# Side-chain swaps in an antibody against a CHC2-type zinc finger protein

The starting design is an antibody Fv that sits against a bacterial CHC2-type zinc finger domain-containing protein, mainly through its heavy-chain loops. All structures and binding effects here are computed, and none has been tested experimentally.

Target: MSGTLSKQHLRELRNRIEIIPLIADVLEIITKTHDGRFRFMCPQCHDFDTAVNTDTNLARCFRCERNFNPIDMVMTVKRYSFMQAVRFLEPVLHRVVAHTENKDRIHSENHRTYA

Starting design: VH: QVQLVQSGAEVKKPGASVKLSCKASGYTFIRYGINWVRQAPGQGLEWIGRISLYVLQASYAQKFQGRATLTADESTSTAYMELSSLRSEDTAVYFCARIIGWSSNRALAYWGQGTLVTVSS VL: DIQMTQSPSSLSASVGDRVTITCRASQSVINVLNWYQQKPGKAPKLLIYAASSLQSGVPSRFSGSGSGTDFTLTISSLQPEDFATYYCQQSYISPKTFGQGTKVEIK

Backbone model:
Amino acid sequence: MSGTLSKQHLRELRNRIEIIPLIADVLEIITKTHDGRFRFMCPQCHDFDTAVNTDTNLARCFRCERNFNPIDMVMTVKRYSFMQAVRFLEPVLHRVVAHTENKDRIHSENHRTYA
Amino acid sequence: QVQLVQSGAEVKKPGASVKLSCKASGYTFIRYGINWVRQAPGQGLEWIGRISLYVLQASYAQKFQGRATLTADESTSTAYMELSSLRSEDTAVYFCARIIGWSSNRALAYWGQGTLVTVSS
Amino acid sequence: DIQMTQSPSSLSASVGDRVTITCRASQSVINVLNWYQQKPGKAPKLLIYAASSLQSGVPSRFSGSGSGTDFTLTISSLQPEDFATYYCQQSYISPKTFGQGTKVEIK
């Protein structure tokens, strides 16, 4: 896999894997809706004082004062090393790339909240 | 319209295996996992497991671990459930189901019509 | 595993009656509790999610309440088409367990 550690490859892993389905579907983190807002159980402290920003593709725990990108999330939930988390996410990235044939829809959704 | 269309009824003998299919349409297949639920005659609903279509990884209720296998083929938008070493108590209607969406506490809104599997000696 | 216990197991009621069905979880599921209606020979139909949120297309006579371990489904004025079996389900942690069901019969 050429470019496994390339800056562009890491950027794709962080940005093209939507944080909400990663949290809810792939990692099966407990989630809920409160006041119309998506909340997840923080993988570090297990509190629900959390938020997702779909524009930056980051999850935040306000109790821990910590942001999580997709790689951070996998490392924390699975207790993986950086490289283990990258390897875990590579099949996800490949499947996401395979389903992004409609560039116009994907581009539009990058500027909007998912949920 | 989201639709889940399941394969037809099966009659099996004890010890055999069965593989059921669930064809999805009306949405982007990879975005939502597929859950499997069964119902024995006159009995309640029993969750079997689910498959994440992002990683094609499944999780199972402990009762089915080792006997059930969940798979999917994204090229045909079809999920599969295989159950091995069938016993008479596996006689049930088997449903596939999908969640509403990510903000709905994983409630199952979309259901296939069900597939009857009969296991008799 | 989280056990879900419904009460009653069955009931008979007249059209227009107020019907309540309860569901108790063996441990807290917060509000991650769903209600389904099932008619003979059909797949379950989602009525309520997140304890109290009404699914699209479900009549407003259905309502849900509760949090933690104790939950209630209410039908404010029973209609003939409400003859069915009702299931609660927790989707908080795997396995996503269902209650044993409550059969509602219309006189």
């Amino acid at each position: 896999m050429s470019g496994t550690l390339s800056k562009q490859h890491l950027r794709e892993l962080r940005n093209r894997i939507e944080i909400i389905p990663l949290i809810a579907d792939v990692l099966e983190i407990i989630t809920k809706t409160h006041d119309g807002r998506f909340r997840f159980m923080c993988p570090q402290c297990h509190d629900f004082d959390t938020a997702v920003n779909t524009d930056t593709n980051l999850a935040r725990c306000f109790r821990c004062e910590r942001n999580f990108n997709p790689i951070d999330m996998v490392m924390t939930v699975k207790r993986y090393s950086f490289m283990q988390a990258v390897r875990f996410l590579e099949p996800v990235l490949h499947r996401v790339v395979a389903h992004t044939e409609n560039k116009d829809r994907i581009h539009s959704e990058n500027h909007r909240t998912y949920a | 319209q989201v639709q889940l269309v399941q394969s037809g009824a099966e009659v099996k003998k004890p010890g055999a295996s069965v593989k059921l299919s669930c064809k999805a349409s009306g949405y982007t297949f990879i975005r939502y996992g597929i859950n499997w639920v069964r119902q024995a005659p006159g009995q309640g609903l029993e969750w079997i497991g689910r498959i994440s279509l992002y990683v094609l990884q499944a999780s199972y209720a402990q009762k089915f671990q080792g006997r059930a296998t969940l798979t999917a083929d994204e090229s045909t938008s079809t999920a599969y459930m295989e159950l091995s070493s069938l016993r008479s108590e596996d006689t049930a209607v088997y449903f596939c189901a999908r969640i509403i969406g990510w903000s709905s506490n994983r409630a199952l809104a979309y259901w296939g019509q069900g597939t009857l599997v009969t296991v008799s000696s | 595993d989280i056990q879900m216990t419904q009460s009653p197991s069955s009931l008979s009621a007249s059209v227009g009656d107020r019907v309540t069905i309860t569901c108790r979880a063996s441990q807290s599921v917060i509000n991650v509790l769903n209600w389904y209606q099932q008619k003979p020979g059909k797949a379950p139909k989602l009525l309520i999610y997140a304890a109290s949120s009404l699914q699209s297309g479900v009549p407003s006579r259905f309502s849900g309440s509760g949090s933690g371990t104790d939950f209630t489904l209410t039908i404010s004025s029973l209609q003939p088409e409400d003859f069915a079996t009702y299931y609660c389900q927790q989707s908080y942690i795997s396995p996503k367990t269902f209650g044993q069901g409550t059969k509602v019969e219309i006189k």

Numbering is sequential along each chain. Binder residues carry HC (heavy chain) or LC (light chain), and unprefixed residues are the target's.

HC CDR-H2 lies across helical residues P21, V26, V92 and R95, while CDR-H3 reaches from I20 to the strand at T33. Salt bridges join HC R31 to E18, HC R50 to D25 and E28, HC E74 to R95, and LC K96 to E28. This design is the first lead.

## HC S52V and W102H

HC S52 in CDR-H2 hydrogen-bonds to D25, and HC W102 in CDR-H3 rests on I20, P21, A24 and D25. Which binds more strongly, the start or the variant with HC S52V and W102H?

The variant is predicted to, and becomes the current lead. The pose shifts, with valine against D25 and V26 and a backbone hydrogen bond joining HC H102 to T31. Either swap could be responsible.

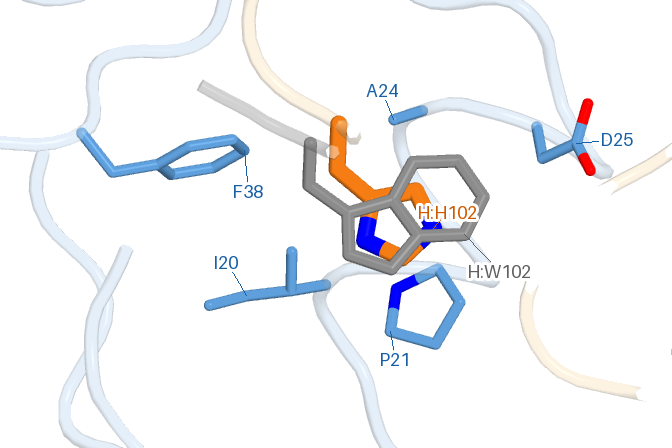
HC W102H beside I20, P21, A24, D25 and F38, with the old side chain gray, the new one orange and target residues blue. The close-ups each come from a single predicted structure, whose polar contacts are dashed; the discussion ignores those that don't recur across predictions.

## HC R31S, Y32P and Y54Q

In CDR-H1, HC R31 pairs with E18 and HC Y32 grazes D25. HC Y54 in CDR-H2 covers I17, P21, V26, V92 and V96 and hydrogen-bonds to the E18 backbone. Would HC R31S, Y32P and Y54Q change binding?

Yes, predicted binding is far weaker. No reliable pose emerges, so any explanation is tentative, but a charge pair and a broad aromatic contact are removed together.

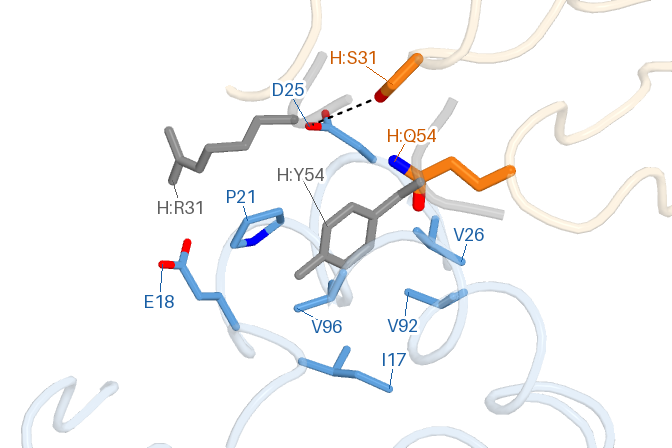
HC Y54Q and R31S near E18, P21, V26 and V92.

## HC I30T, L56Y and R106K

HC I30 touches V96, and HC L56 touches R95. HC R106 in CDR-H3 bonds to the A24 backbone and forms a salt bridge with E28. Do HC I30T, L56Y and R106K improve the lead?

It appears not; modelled binding worsens greatly. Tyrosine still meets R95, but threonine finds no steady partner and lysine lacks the salt bridge. Both losses may matter.

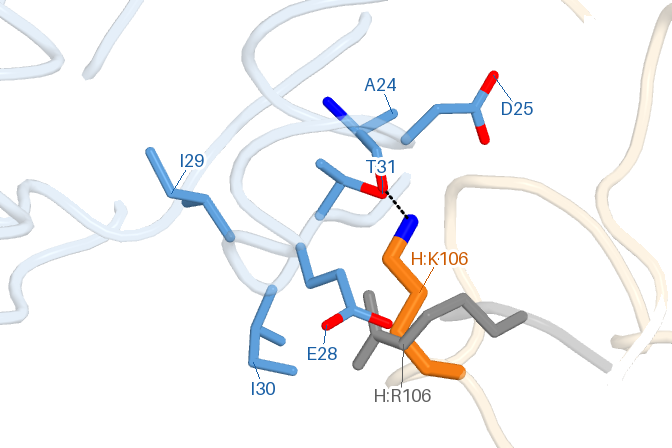
HC R106K beside A24, E28 and I29.

## HC G33A, Q57E and I100L

HC G33 bonds to D25 through its backbone, HC Q57 brushes F88, and HC I100 has no steady contact. Is it fair to say that HC G33A, Q57E and I100L together outperform the lead?

Yes, by prediction, and all three carry forward. Their own contacts hardly change, though HC I30 now reaches R95. Alanine might steady its loop, but the contacts leave the gain unexplained.

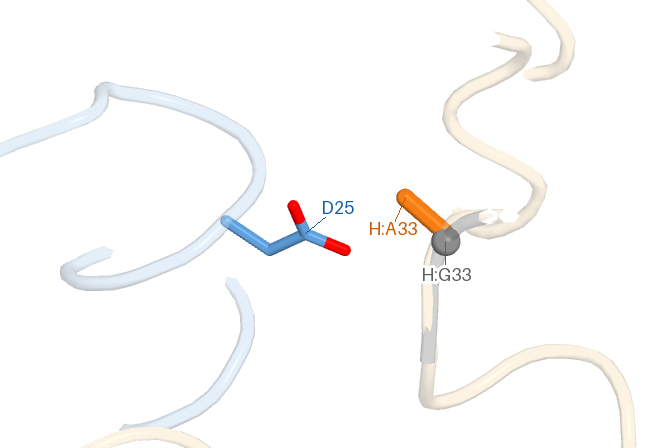
HC G33A beside D25.

## HC S104Y

HC S104 in CDR-H3 only skims T31. What does HC S104Y do to affinity?

It lowers predicted affinity. The ring adds no real contact, while HC I30, Y54 and V55 lose touch with R95, I17 and F88, respectively. The bulk may disturb the fit indirectly.

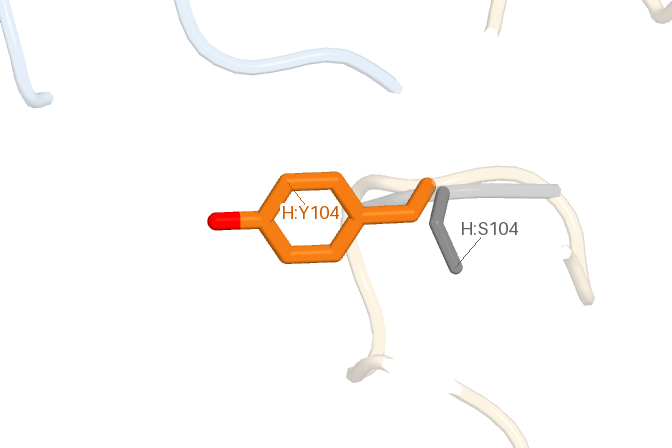
HC S104Y, with no target residue close enough to draw.

## HC I30W, Y54K and H102I

HC I30 meets R95, V96 and H99, HC Y54 fills its hydrophobic patch, and HC H102 lies on I20, P21 and A24. How does the variant with HC I30W, Y54K and H102I rank against the current lead?

The lead is predicted to bind more strongly. Isoleucine adds F38, but tryptophan keeps only H99, lysine scarcely reaches P21, and the HC R31 bridge to E18 disappears. Vacating the patch probably contributes.

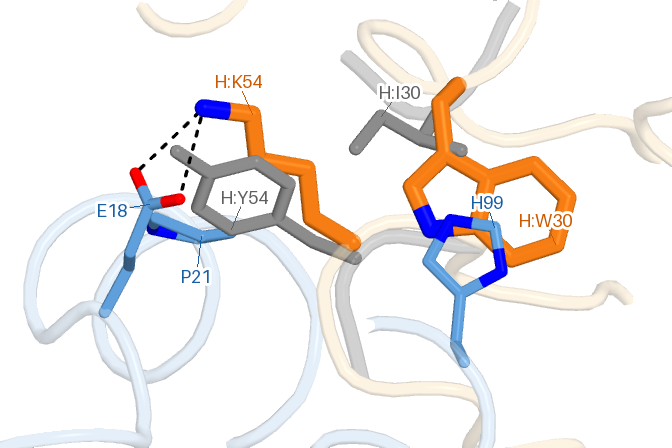
HC Y54K and I30W near E18, P21 and H99, with the old binder laid onto the new pose.

## LC Y92F

LC Y92 in CDR-L3 leans on the target's loop residue I30. Would LC Y92F bind any differently?

Essentially no differently, as modelled, so tyrosine stays. Phenylalanine keeps the contact, suggesting that the hydroxyl is dispensable.

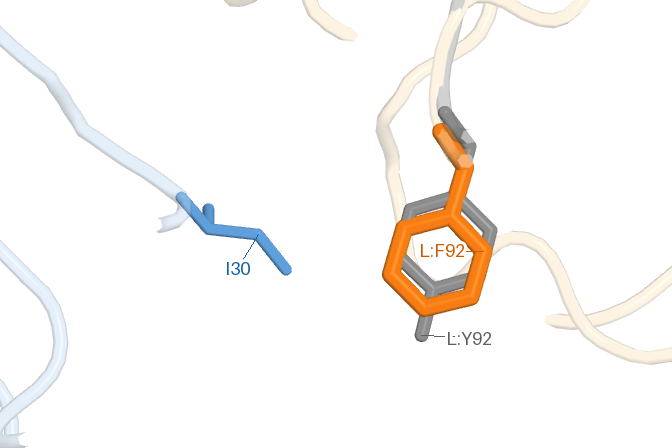
LC Y92F beside target I30.

## LC V32F

LC V32 in CDR-L1 also touches target I30. Is the binder improved by LC V32F?

Apparently not; predicted binding falls sharply. The ring still meets I30 and HC S103 gains a bond to T33, but HC N105 loses I30 and distant contacts with F88 and R95 lapse. This spot may be too tight for a ring.

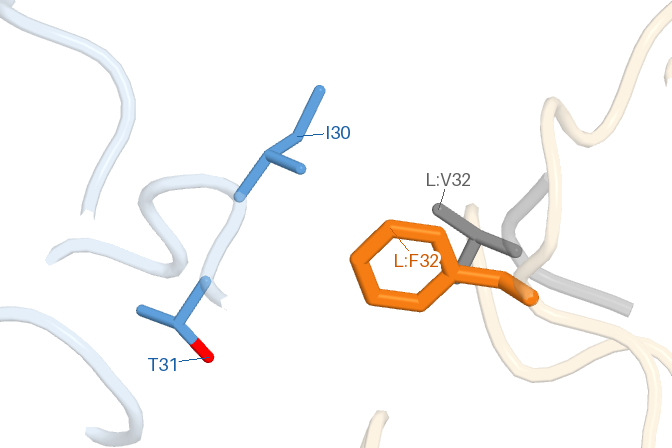
LC V32F beside target I30 and T31.

## HC Y54V

HC Y54 spans I17, P21, V26, V92 and V96, and bonds to the E18 backbone. Does HC Y54V outperform the lead?

No, it is predicted to underperform. Valine covers only V92 of that patch and cannot make the E18 bond. This lone swap suggests that hydrophobicity is insufficient without tyrosine's reach and perhaps its hydroxyl.

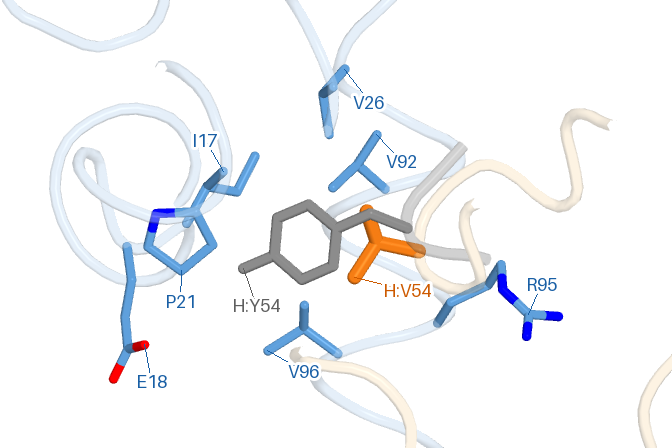
HC Y54V among I17, E18, P21, V26, V92 and V96.

## HC Y54R and R106Y

HC Y54 occupies the same patch, while HC R106 holds E28 and the A24 backbone. What do HC Y54R and R106Y do to affinity?

They lower it greatly in the model. The pose shifts, and the new arginine leaves the patch to pair with D25. The new tyrosine lies along E28, I29 and I30, but the salt bridges from HC positions 106 and 31 are gone. The new contacts seemingly cannot repay these losses.

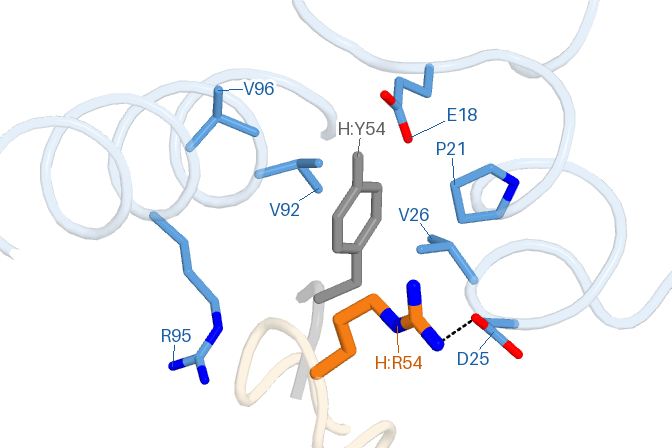
HC Y54R near P21, D25, V26, V92 and R95.

## HC L56M

HC L56 in CDR-H2 rests against R95. Which binds more strongly, HC L56M or the current lead?

Neither; they look equivalent in prediction, and leucine stays. Methionine keeps the contact, probably because either nonpolar chain can lie along arginine's aliphatic stem.

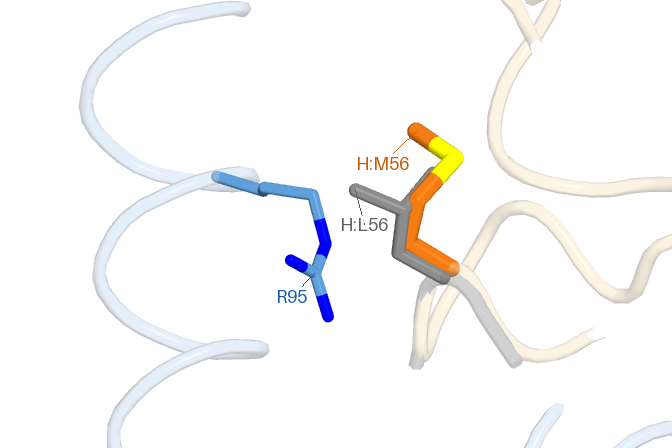
HC L56M beside R95.

## HC V55N

HC V55 in CDR-H2 contacts V26, F88 and V92. Would HC V55N alter binding?

Yes, predicted binding is stronger, and this becomes the current lead. Asparagine retains only V26, and HC R50 loses its bond to the D25 backbone, so contacts do not explain the gain. Asparagine often suits tight turns and might favor this loop's shape.

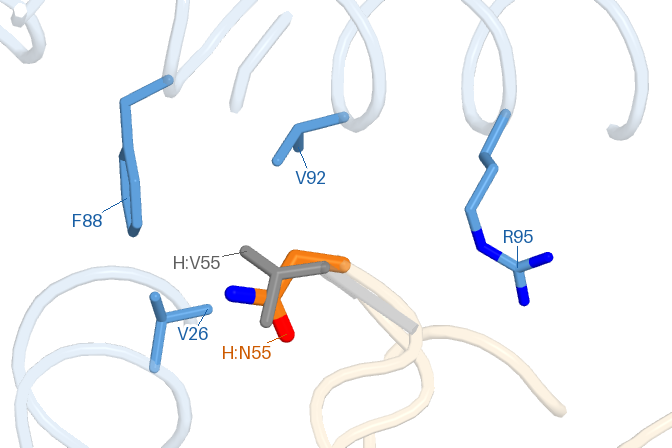
HC V55N near V26, F88, V92 and R95.

## HC E57D

HC E57, also in CDR-H2, now lies just within reach of V26. Does HC E57D improve the binder?

It appears not; predicted binding is about the same, and glutamate stays. The shorter acid has no steady contact, suggesting that the original touch matters little.

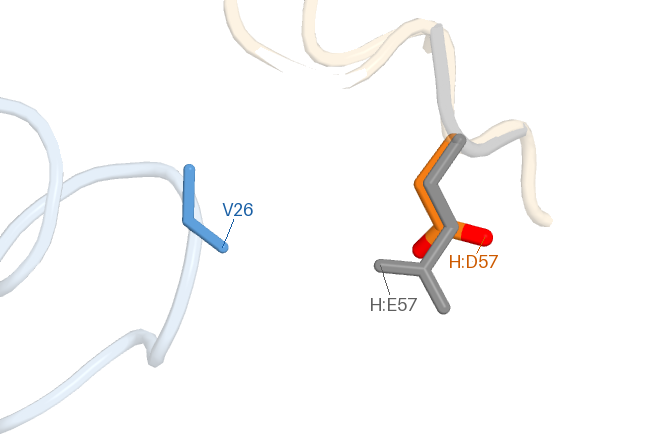
HC E57D near V26.

## HC R31H, HC R106K and LC Y92G

HC R31 pairs with E18, HC R106 touches E28 and the A24 backbone, and LC Y92 covers target I30. Do HC R31H, HC R106K and LC Y92G together outperform the lead?

No, they are predicted to fall far short. Histidine touches E18 and P21 without a salt bridge, lysine drops E28, and glycine leaves I30. HC N105 also loses I30 and its bonds to T31. These losses may compound, and no single swap can be blamed.

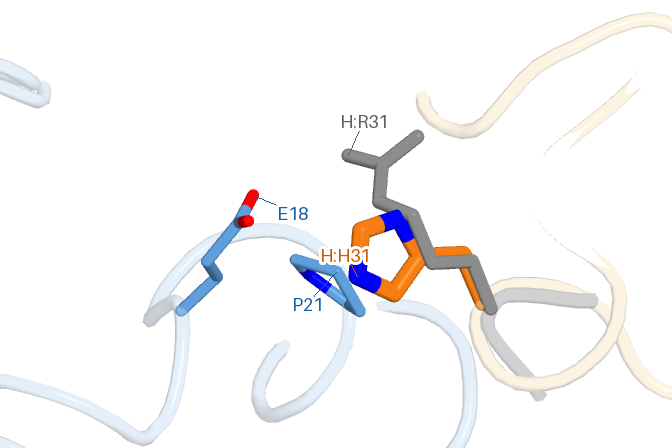
HC R31H beside E18 and P21.

## HC N55D and LC V32Y

HC N55 touches V26, and LC V32 touches target I30. What do HC N55D and LC V32Y do to affinity?

Predicted affinity drops steeply. Both contacts persist and tyrosine bonds to the T31 backbone, but HC N105 loses I30 and T31. The echo of LC V32F points to crowding, though aspartate's charge near D25 could also hurt.

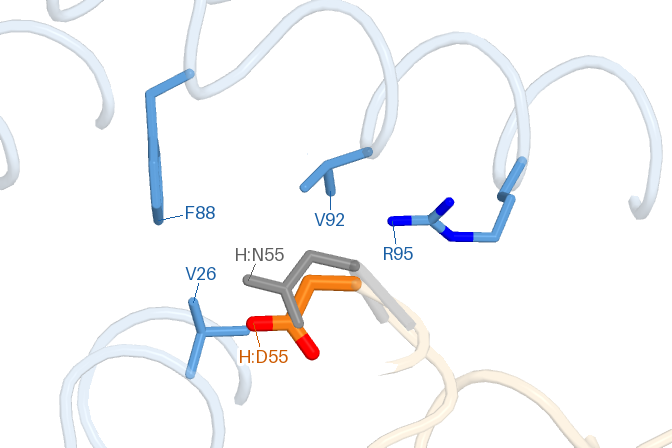
HC N55D near V26, F88, V92 and R95.

## HC V52S, Y54R and N55V

HC V52 sits on D25 and V26, HC Y54 on its patch, and HC N55 on V26. How does the variant with HC V52S, Y54R and N55V rank against the current lead?

The lead is predicted to bind far more strongly. Serine makes only glancing contact, and valine regains F88 and V92. Arginine pairs with E18 but abandons I17, V92 and V96. Lost tyrosine coverage is a likely cause, though the two reversions may contribute.

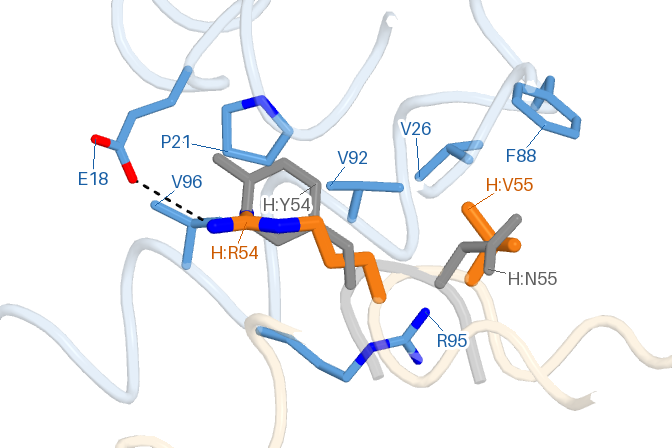
HC Y54R and N55V near E18, P21, V26, F88 and V92.

## What the target wants

The best design is the lead from the HC V55N round, carrying HC G33A, S52V, V55N, Q57E, I100L and W102H. Its interface is confidently modelled, and its predicted binding is far better than the start's.

Final design: VH: QVQLVQSGAEVKKPGASVKLSCKASGYTFIRYAINWVRQAPGQGLEWIGRIVLYNLEASYAQKFQGRATLTADESTSTAYMELSSLRSEDTAVYFCARILGHSSNRALAYWGQGTLVTVSS VL: DIQMTQSPSSLSASVGDRVTITCRASQSVINVLNWYQQKPGKAPKLLIYAASSLQSGVPSRFSGSGSGTDFTLTISSLQPEDFATYYCQQSYISPKTFGQGTKVEIK

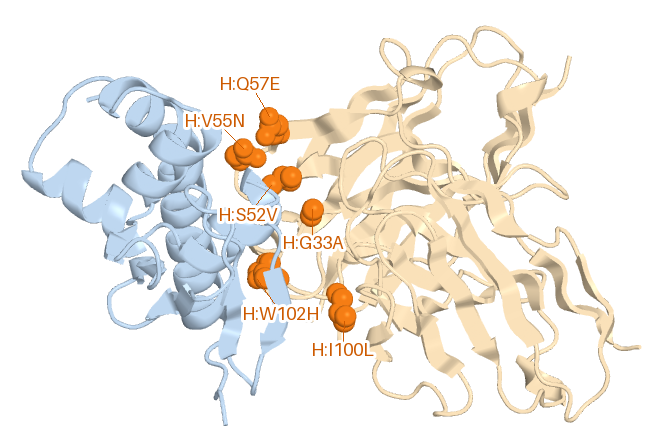
The final complex, with the target pale blue, the binder pale orange and changed side chains as orange spheres.

The predictions favor tyrosine at HC 54, spread over I17, P21, V26, V92 and V96 and bonded to the E18 backbone. Every variant replacing it fares worse. Beside it they favor neutral asparagine at HC 55, with valine at HC 52 and histidine at HC 102 supported only as a pair. Leucine or methionine at HC 56 suits R95.

The favored design meets E18 with HC R31, E28 with HC R50, HC R106 and LC K96, and R95 with HC E74. It also keeps HC I30 on V96 and H99. Of these, HC 30, 31 and 106 change only in combination and the rest go untested, so their individual worth is uncertain.

Around target I30 and T31, the predictions favor a ring at LC 92, a compact valine at LC 32, and HC N105 left free to hydrogen-bond. They disfavor rings at LC 32, tyrosine at HC 104, and trading the coverage of HC Y54 for a new salt bridge.